# Side-chain preferences of an antibody interface with a DUF3717 protein

The starting design was an antibody Fv modelled against a largely helical surface of a DUF3717 domain-containing protein from Pseudomonadota.

Starting design: VH: EVQLVESGGGLVQPGGSLRLSCAASGYTFSIYIMHWVRQAPGKGLEWIGGIYPLNGKIIFSPKFKGRFTISADTSKNTAYLQMNSLRAEDTAVYYCARTQNYLYFAYWGQGTLVTVSS VL: DIQMTQSPSSLSASVGDRVTITCRASSSVNSRYLHWYQQKPGKAPKLLIYSASNLQSGVPSRFSGSRSGTDFTLTISSLQPEDFATYYCQQFESYATFGQGTKVEIK

Target: MNETVYSIEKIERAVNYWRGVEGPHDGVSLGETASRLANVYGNMIFTHEAVIAARDLDQALIGKIELAIKQQSLPLL

The predicted pose of the binder on its target:
């Protein structure tokens, strides 16, 4: 069975997507989903990893990443 | 709540060694990078390095590579800084600090003083 | 290696003053990885602003951050008694570096 992985570029796109969806938070912090994905992104930057395996993410985050990818690939509808 | 507590500081002679501990609580230890930052008396902050406990990856500031070692024990929620061949210039308060998101230091311990003196 | 140079290294100000601290990067730094901290004597640093301009939770709105080119600026719009402290910028492109600090003292 093939292991699902996400490139750092996909993680970054997911962060940006959820920043937009969750909107501004009193100018203080990222929303919950954007913040959790930003932490995954930051860990990848720190470790110099270009990909992360889905098995290293909790299922709630996987769903959020997949939704972001799907929504960004559908420019009209 | 997130808490970080350093221990193991003290007086040591030049050329000596010392191991600092950072006990962490209130969060999932394995998925946040733990760092060591020091501050000499009256001076600024200086990053030493950090560890991602989930996979053990360590990144050092170029200045500190060689004499210092960072490790983590996920069963104890504890990070360590091993300092060898200590010099007077290593005298400082040593902090552990946790980054999150875009690698900002959101949480800090209280610091532990290391004094390297004859 | 990216150096962060803060100016001024110290300043004296009165309660109510507008205070501006600048942090200049030696090469291009993504705003995402530029952060500001406040440190009071005998205490650990406290995050004020992350990613150049975003206010950390619990930090008063009189604090703000901005960027122009390689210059990052921390502004305190109306200085309060509790704001007398040392301020640091920090970046994390490849590894972390801190500016040398700016001490804000009472006039």
């Amino acid at each position: 069975m093939n292991e699902t992985v996400y490139s750092i570029e996909k993680i970054e796109r997911a962060v940006n997507y959820w920043r937009g969806v969750e909107g501004p938070h009193d100018g203080v912090s990222l929303g919950e989903t954007a913040s959790r994905l930003a932490n995954v992104y930051g860990n990848m930057i720190f470790t110099h990893e270009a990909v992360i395996a889905a098995r290293d993410l909790d299922q709630a985050l996987i769903g959020k990443i997949e939704l972001a990818i799907k929504q960004q690939s559908l420019p009209l509808l | 709540e997130v808490q970080l507590v350093e221990s193991g500081g003290g007086l040591v002679q030049p050329g000596g060694s010392l191991r600092l501990s950072c006990a962490a609580s209130g969060y999932t230890f394995s998925i946040y990078i733990m760092h060591w930052v020091r501050q000499a008396p009256g001076k600024g902050l200086e990053w030493i390095g950090g560890i991602y406990p989930l996979n053990g990856k360590i990144i050092f500031s170029p200045k500190f590579k060689g004499r210092f070692t960072i490790s983590a024990d996920t069963s104890k929620n504890t990070a360590y800084l091993q300092m060898n061949s200590l010099r007077a210039e290593d005298t400082a308060v040593y902090y552990c600090a946790r980054t999150q998101n875009y690698l900002y230091f959101a949480y800090w311990g209280q610091g532990t003083l290391v004094t390297v003196s004859s | 290696d990216i150096q962060m140079t803060q100016s001024p290294s110290s300043l004296s100000a009165s309660v109510g003053d507008r205070v501006t601290i600048t942090c200049r990067a030696s090469s291009s730094v993504n705003s995402r990885y530029l952060h500001w901290y406040q440190q009071k004597p005998g205490k650990a640093p406290k995050l004020l602003i992350y990613s150049a301009s975003n206010l950390q939770s619990g930090v008063p709105s009189r604090f703000s951050g901005s960027r122009s080119g390689t210059d990052f600026t921390l502004t305190i719009s109306s200085l309060q008694p509790e704001d007398f402290a040392t301020y640091y910028c920090q970046q994390f492109e490849s590894y972390a570096t801190f500016g040398q600090g700016t001490k804000v003292e009472i006039k």

All structures and changes in binding came from computation, not experiment. Numbering is sequential along each chain, and binder residues are labelled heavy or light.

Heavy I33, H35, I59 and L103 and light F92 gathered around target F46. The heavy I31 backbone hydrogen-bonded to target N39 and N43, while light R32 formed a salt bridge with target E12.

## 1. Heavy Y32W and light Y50L

Heavy Y32 lay against target N39, and light Y50, a framework residue, touched target V28 and hydrogen-bonded to its backbone. The variant ranked far lower than the starting baseline. Tryptophan kept its contact, but leucine, lacking a hydroxyl, lost the bond and scarcely reached V28, a plausible cause of the decline.

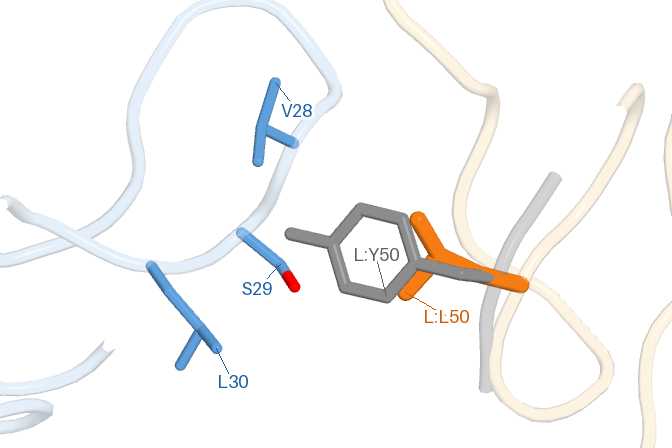
Light Y50L beside target V28, S29 and L30, with the old side chain gray, the new one orange and the target blue. The close-ups each come from a single predicted structure, whose polar contacts are dashed; only those that persist from model to model count as bonds in the text.

## 2. Heavy I59L/Y102R/L103M and light F92M

Heavy I59 and light F92 contacted target F46, heavy Y102 met target A38 and Y41, and heavy L103 covered target G42, I45 and F46. This combination ranked much lower. The binder adopted another pose, with heavy R102 paired with target E9, suggesting that a salt bridge could not replace the original hydrophobic fit.

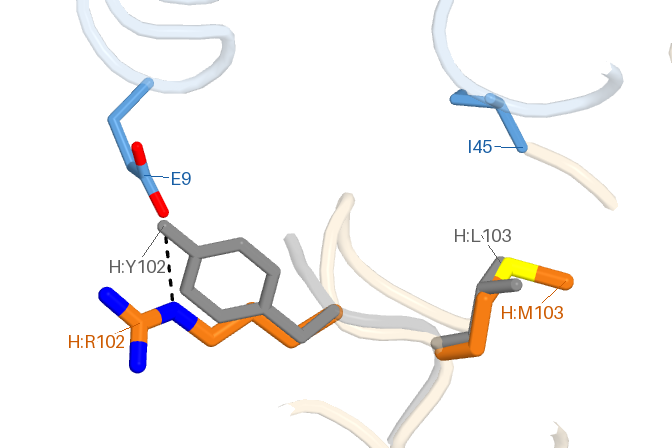
Heavy L103M/Y102R near target E9 and I45, with the old binder superimposed on the new pose.

## 3. Heavy I33F/I51V and light Y50K/F92S

Heavy I33 touched target N43 and F46; light F92 and, marginally, heavy I51 also met F46, while light Y50 held target V28. The mutations lowered the ranking. In a shifted pose, heavy F33 missed F46, light K50 had no stable partner and heavy I31 lost its backbone bonds. The bulkier ring may have displaced CDR-H1.

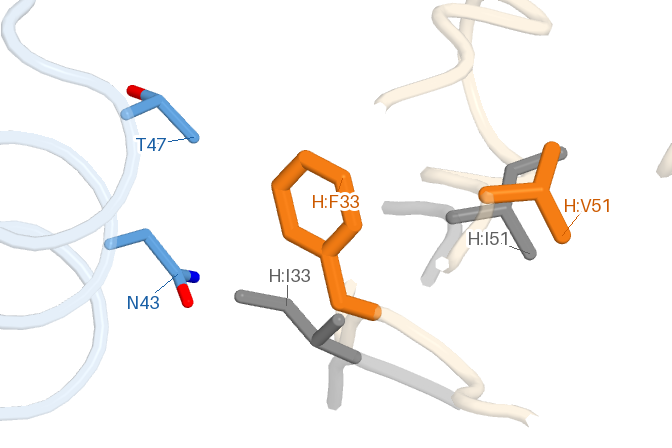
Heavy I33F/I51V near target N43 and T47, with the old binder superimposed on the new pose.

## 4. Heavy Y32N/Y52V/I59E/L103T

The original side chains lined the target helix from N39 to T47. Their replacement ranked far lower and yielded no reliable pose. Removing aromatic rings and bringing polar groups toward target F46 probably spoiled the packing.

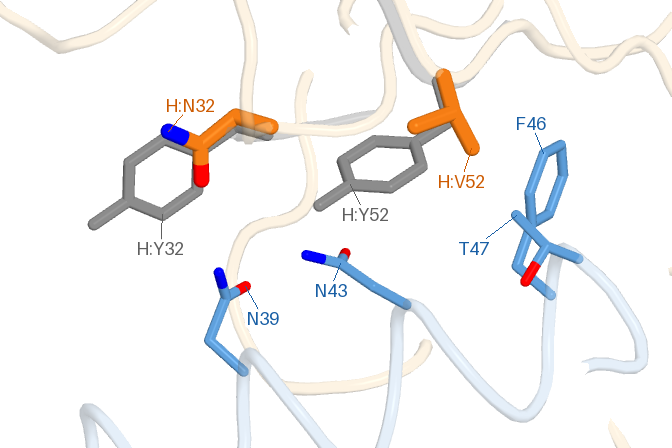
Heavy Y52V/Y32N overlaid on the earlier pose, beside target N39, N43, F46 and T47.

## 5. Heavy L103Y and light Y50F

Heavy L103 rested on target G42, I45 and F46, and light Y50 bonded to the target V28 backbone. The pair ranked much lower, and its placement was uncertain. Crowding at the helix or loss of the light-chain hydroxyl could have been responsible.

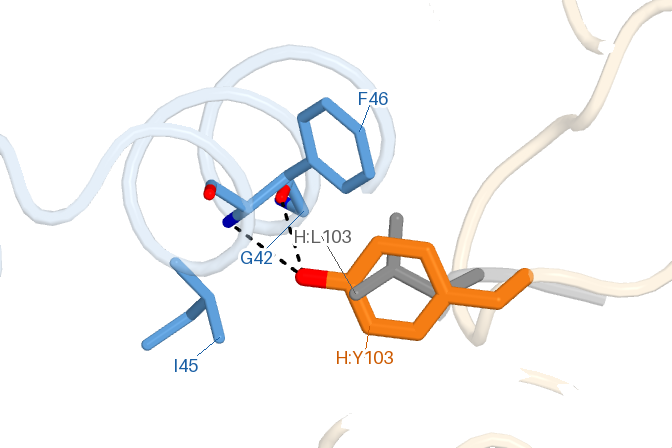
Heavy L103Y with target G42, I45 and F46.

## 6. Heavy Y32N/I33H/T99L/Q100S

Heavy Y32 contacted target N39, which heavy T99 and Q100 only grazed, and heavy I33 met target N43 and F46. The result ranked far below the baseline. No dependable pose emerged, although a more polar CDR-H1 may have suited F46 poorly.

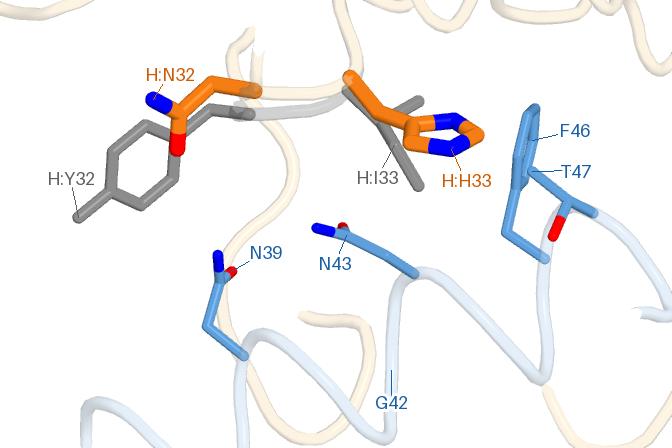
Heavy I33H/Y32N overlaid on the earlier pose, near target N39, N43 and F46.

## 7. Heavy I33V/Y104A

Heavy I33 sat against target N43 and F46, whereas heavy Y104 in CDR-H3 had no persistent target contact. This variant ranked higher and became the baseline. Valine kept both contacts; heavy Y52 gained target F46, light R32 settled against target Y41 and light Y50 reached target L30. Heavy N101, however, lost target A38 and its bond to N39. The smaller side chains may have let the loops resettle.

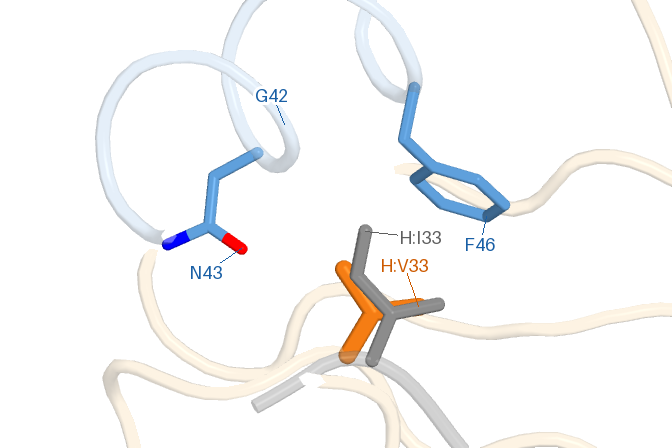
Heavy I33V with target G42, N43 and F46.

## 8. Heavy I31T and light Y33F/N54G/Y95G

Heavy I31 bonded through its backbone to target N39 and N43. Light Y33 touched target I45, light N54 brushed target V28, and light Y95 had no lasting contact. Ranking higher, the variant was carried forward.

Threonine preserved the backbone bonds, light F33 added target Y41, and heavy N101 and Y102 reached target L30, although the packing recently gained by heavy Y52 and light R32 disappeared. Broader nonpolar contact may have helped, but no mutation could be credited alone.

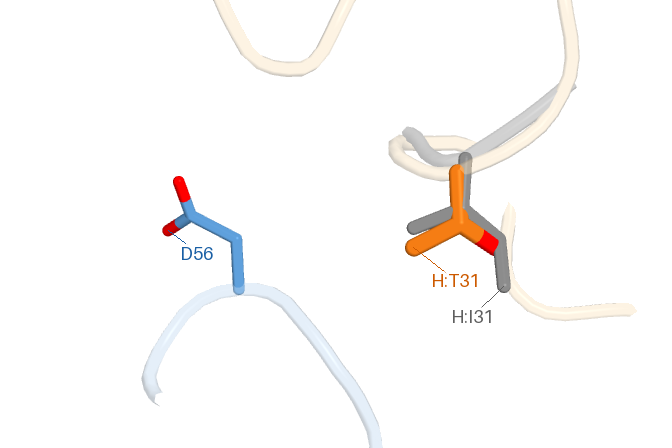
Heavy I31T near target D56.

## 9. Heavy T31I/V33I

These reversions replaced heavy T31, backbone-bonded to target N39 and N43, and heavy V33, which touched target N43 and F46. The ranking was essentially unchanged, so the baseline stayed. The N39 bond disappeared, while heavy L103 regained F46. The earlier gains may therefore have owed more to the accompanying mutations.

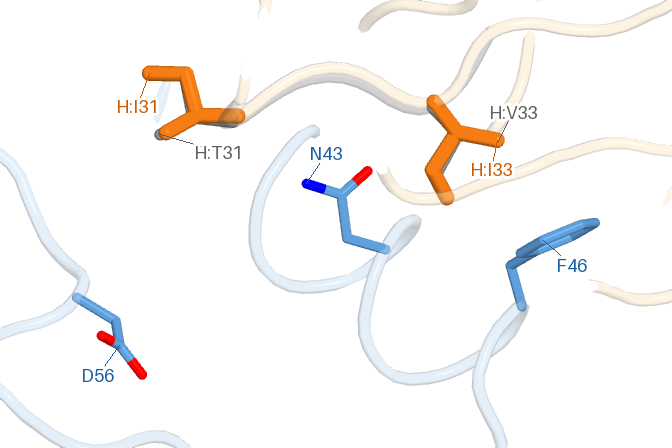
Heavy T31I/V33I with target N43, F46 and D56.

## 10. Light S51N

Light S51 in CDR-L2 only skimmed target V28. Asparagine ranked about level and was not retained. It brushed target L30 instead, and heavy L103 picked up target F46. The mutated site seemed too peripheral to matter much.

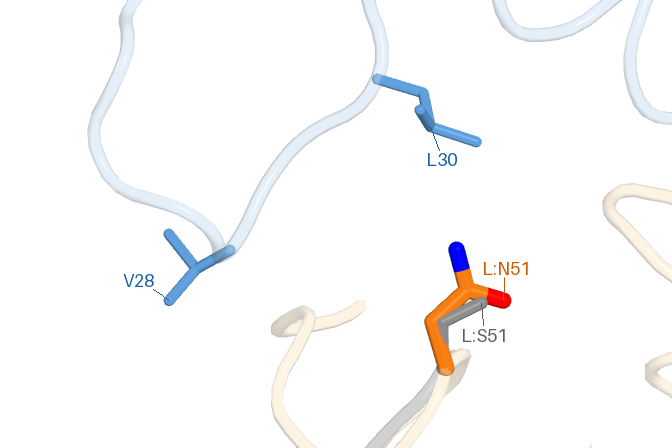
Light S51N with target V28 and L30.

## 11. Heavy L103F

In the baseline, heavy L103 lay over target G42 and I45. Phenylalanine ranked lower. It touched target G42 and F46, but both it and light F33 lost target I45. The shallow space over a helical glycine apparently suited leucine better than a rigid ring.

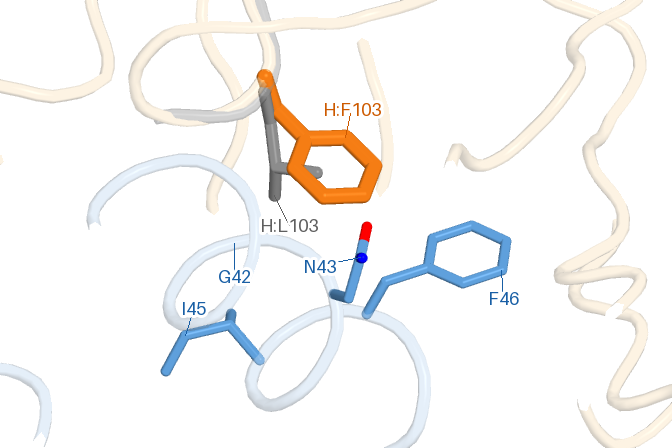
Heavy L103F with target G42, N43, I45 and F46.

## 12. Heavy N101P

Heavy N101 touched target L30 and S35 and hydrogen-bonded to the latter. With proline, the design ranked far lower. Packing extended to target A38, but the S35 bond vanished, as did the bonds from light R32 to target Y41 and from light Y50 to the target L30 backbone. Besides removing a polar group, proline probably constrained CDR-H3 and disturbed its neighbours.

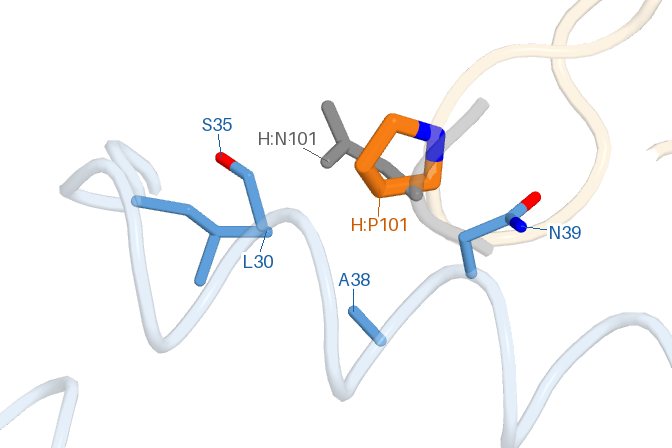
Heavy N101P with target L30, S35, A38 and N39.

## 13. Heavy G50N/Y52F

In CDR-H2, heavy G50 grazed target F46, and heavy Y52 contacted target N43 and T47. The variant roughly tied with the baseline, which was kept. Heavy F52 moved to target D56 and heavy K57 formed a salt bridge with target E49, perhaps offsetting the loss of the heavy T31 backbone bonds.

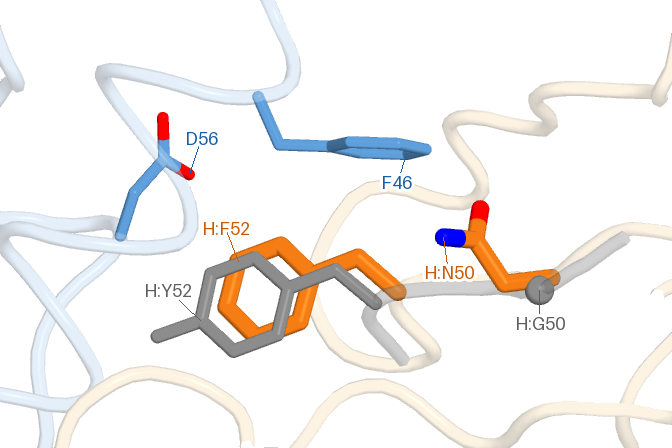
Heavy Y52F/G50N near target F46 and D56, with the old binder superimposed on the new pose.

## 14. Heavy N101F/Y102D and light R32K/Y50G

Heavy N101 bonded to target S35, and heavy Y102 spanned target L30, A38 and Y41. Light R32 engaged target E12 and Y41, and light Y50 held target L30. A much lower ranking followed. Heavy F101 touched L30 and A38, but heavy D102 and light G50 disengaged, and light K32 lacked the salt bridge. These losses likely acted together.

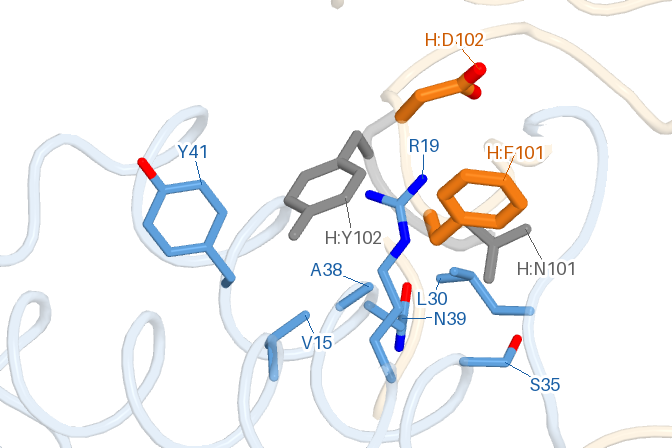
Heavy N101F/Y102D near target L30, S35, A38 and Y41.

## 15. Heavy T99S

Heavy T99 in CDR-H3 made only glancing contact with target N39. Serine ranked higher and entered the baseline. It remained marginal to the interface, yet heavy Y52 and L103 both regained target F46. Removing a methyl group may have helped indirectly, by easing the packing of the loops.

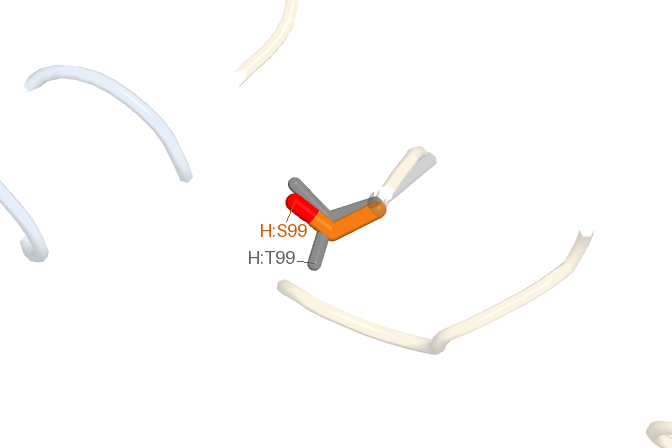
Heavy T99S, with no target residue near enough to show.

## 16. Heavy N101D

Heavy N101 still contacted target L30 and bonded to target S35. Aspartate left the ranking about the same and was not adopted. Both interactions survived, suggesting that size and hydrogen bonding mattered more here than charge.

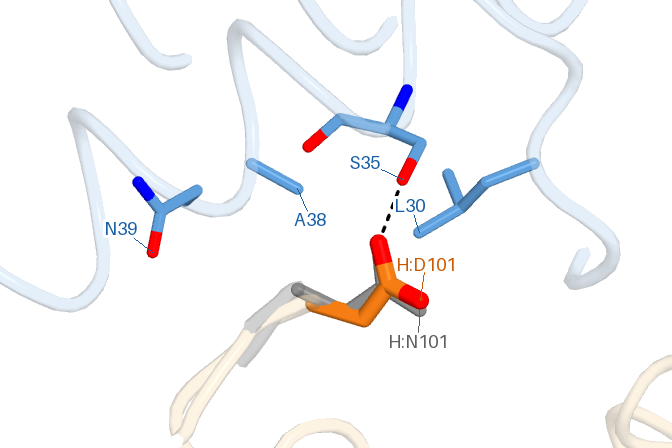
Heavy N101D with target L30, S35, A38 and N39.

## The final design and the target's preferences

The best design was variant 15, which carried heavy I31T/I33V/T99S/Y104A and light Y33F/N54G/Y95G. It ranked far higher than the start, with a confidently predicted interface.

Final design: VH: EVQLVESGGGLVQPGGSLRLSCAASGYTFSTYVMHWVRQAPGKGLEWIGGIYPLNGKIIFSPKFKGRFTISADTSKNTAYLQMNSLRAEDTAVYYCARSQNYLAFAYWGQGTLVTVSS VL: DIQMTQSPSSLSASVGDRVTITCRASSSVNSRFLHWYQQKPGKAPKLLIYSASGLQSGVPSRFSGSRSGTDFTLTISSLQPEDFATYYCQQFESGATFGQGTKVEIK

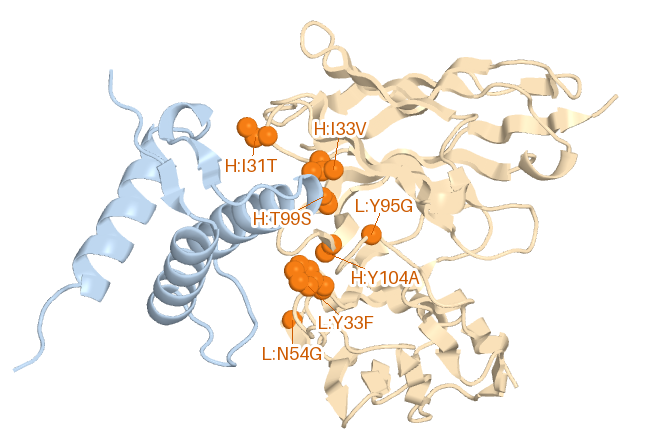
The final complex, with the target pale blue, the binder pale orange and side chains differing from the start as orange spheres.

The predictions favored a largely hydrophobic, aromatic enclosure for target F46, formed by heavy V33, H35, Y52, I59 and L103 and light F92. Valine or isoleucine served at heavy 33, and leucine fared best at heavy 103. Heavy Y102 and light F33 laid rings against target Y41, while serine was preferred to threonine at heavy 99.

Around this core, the favored designs kept a small hydrogen-bonding residue at heavy 101 for target S35, arginine at light 32 for target E12 and tyrosine at light 50 for the target loop around L30. The predictions argued against a ring at heavy 103, proline at heavy 101 and, on the evidence of combined mutations only, removing light Y50 or making the core polar.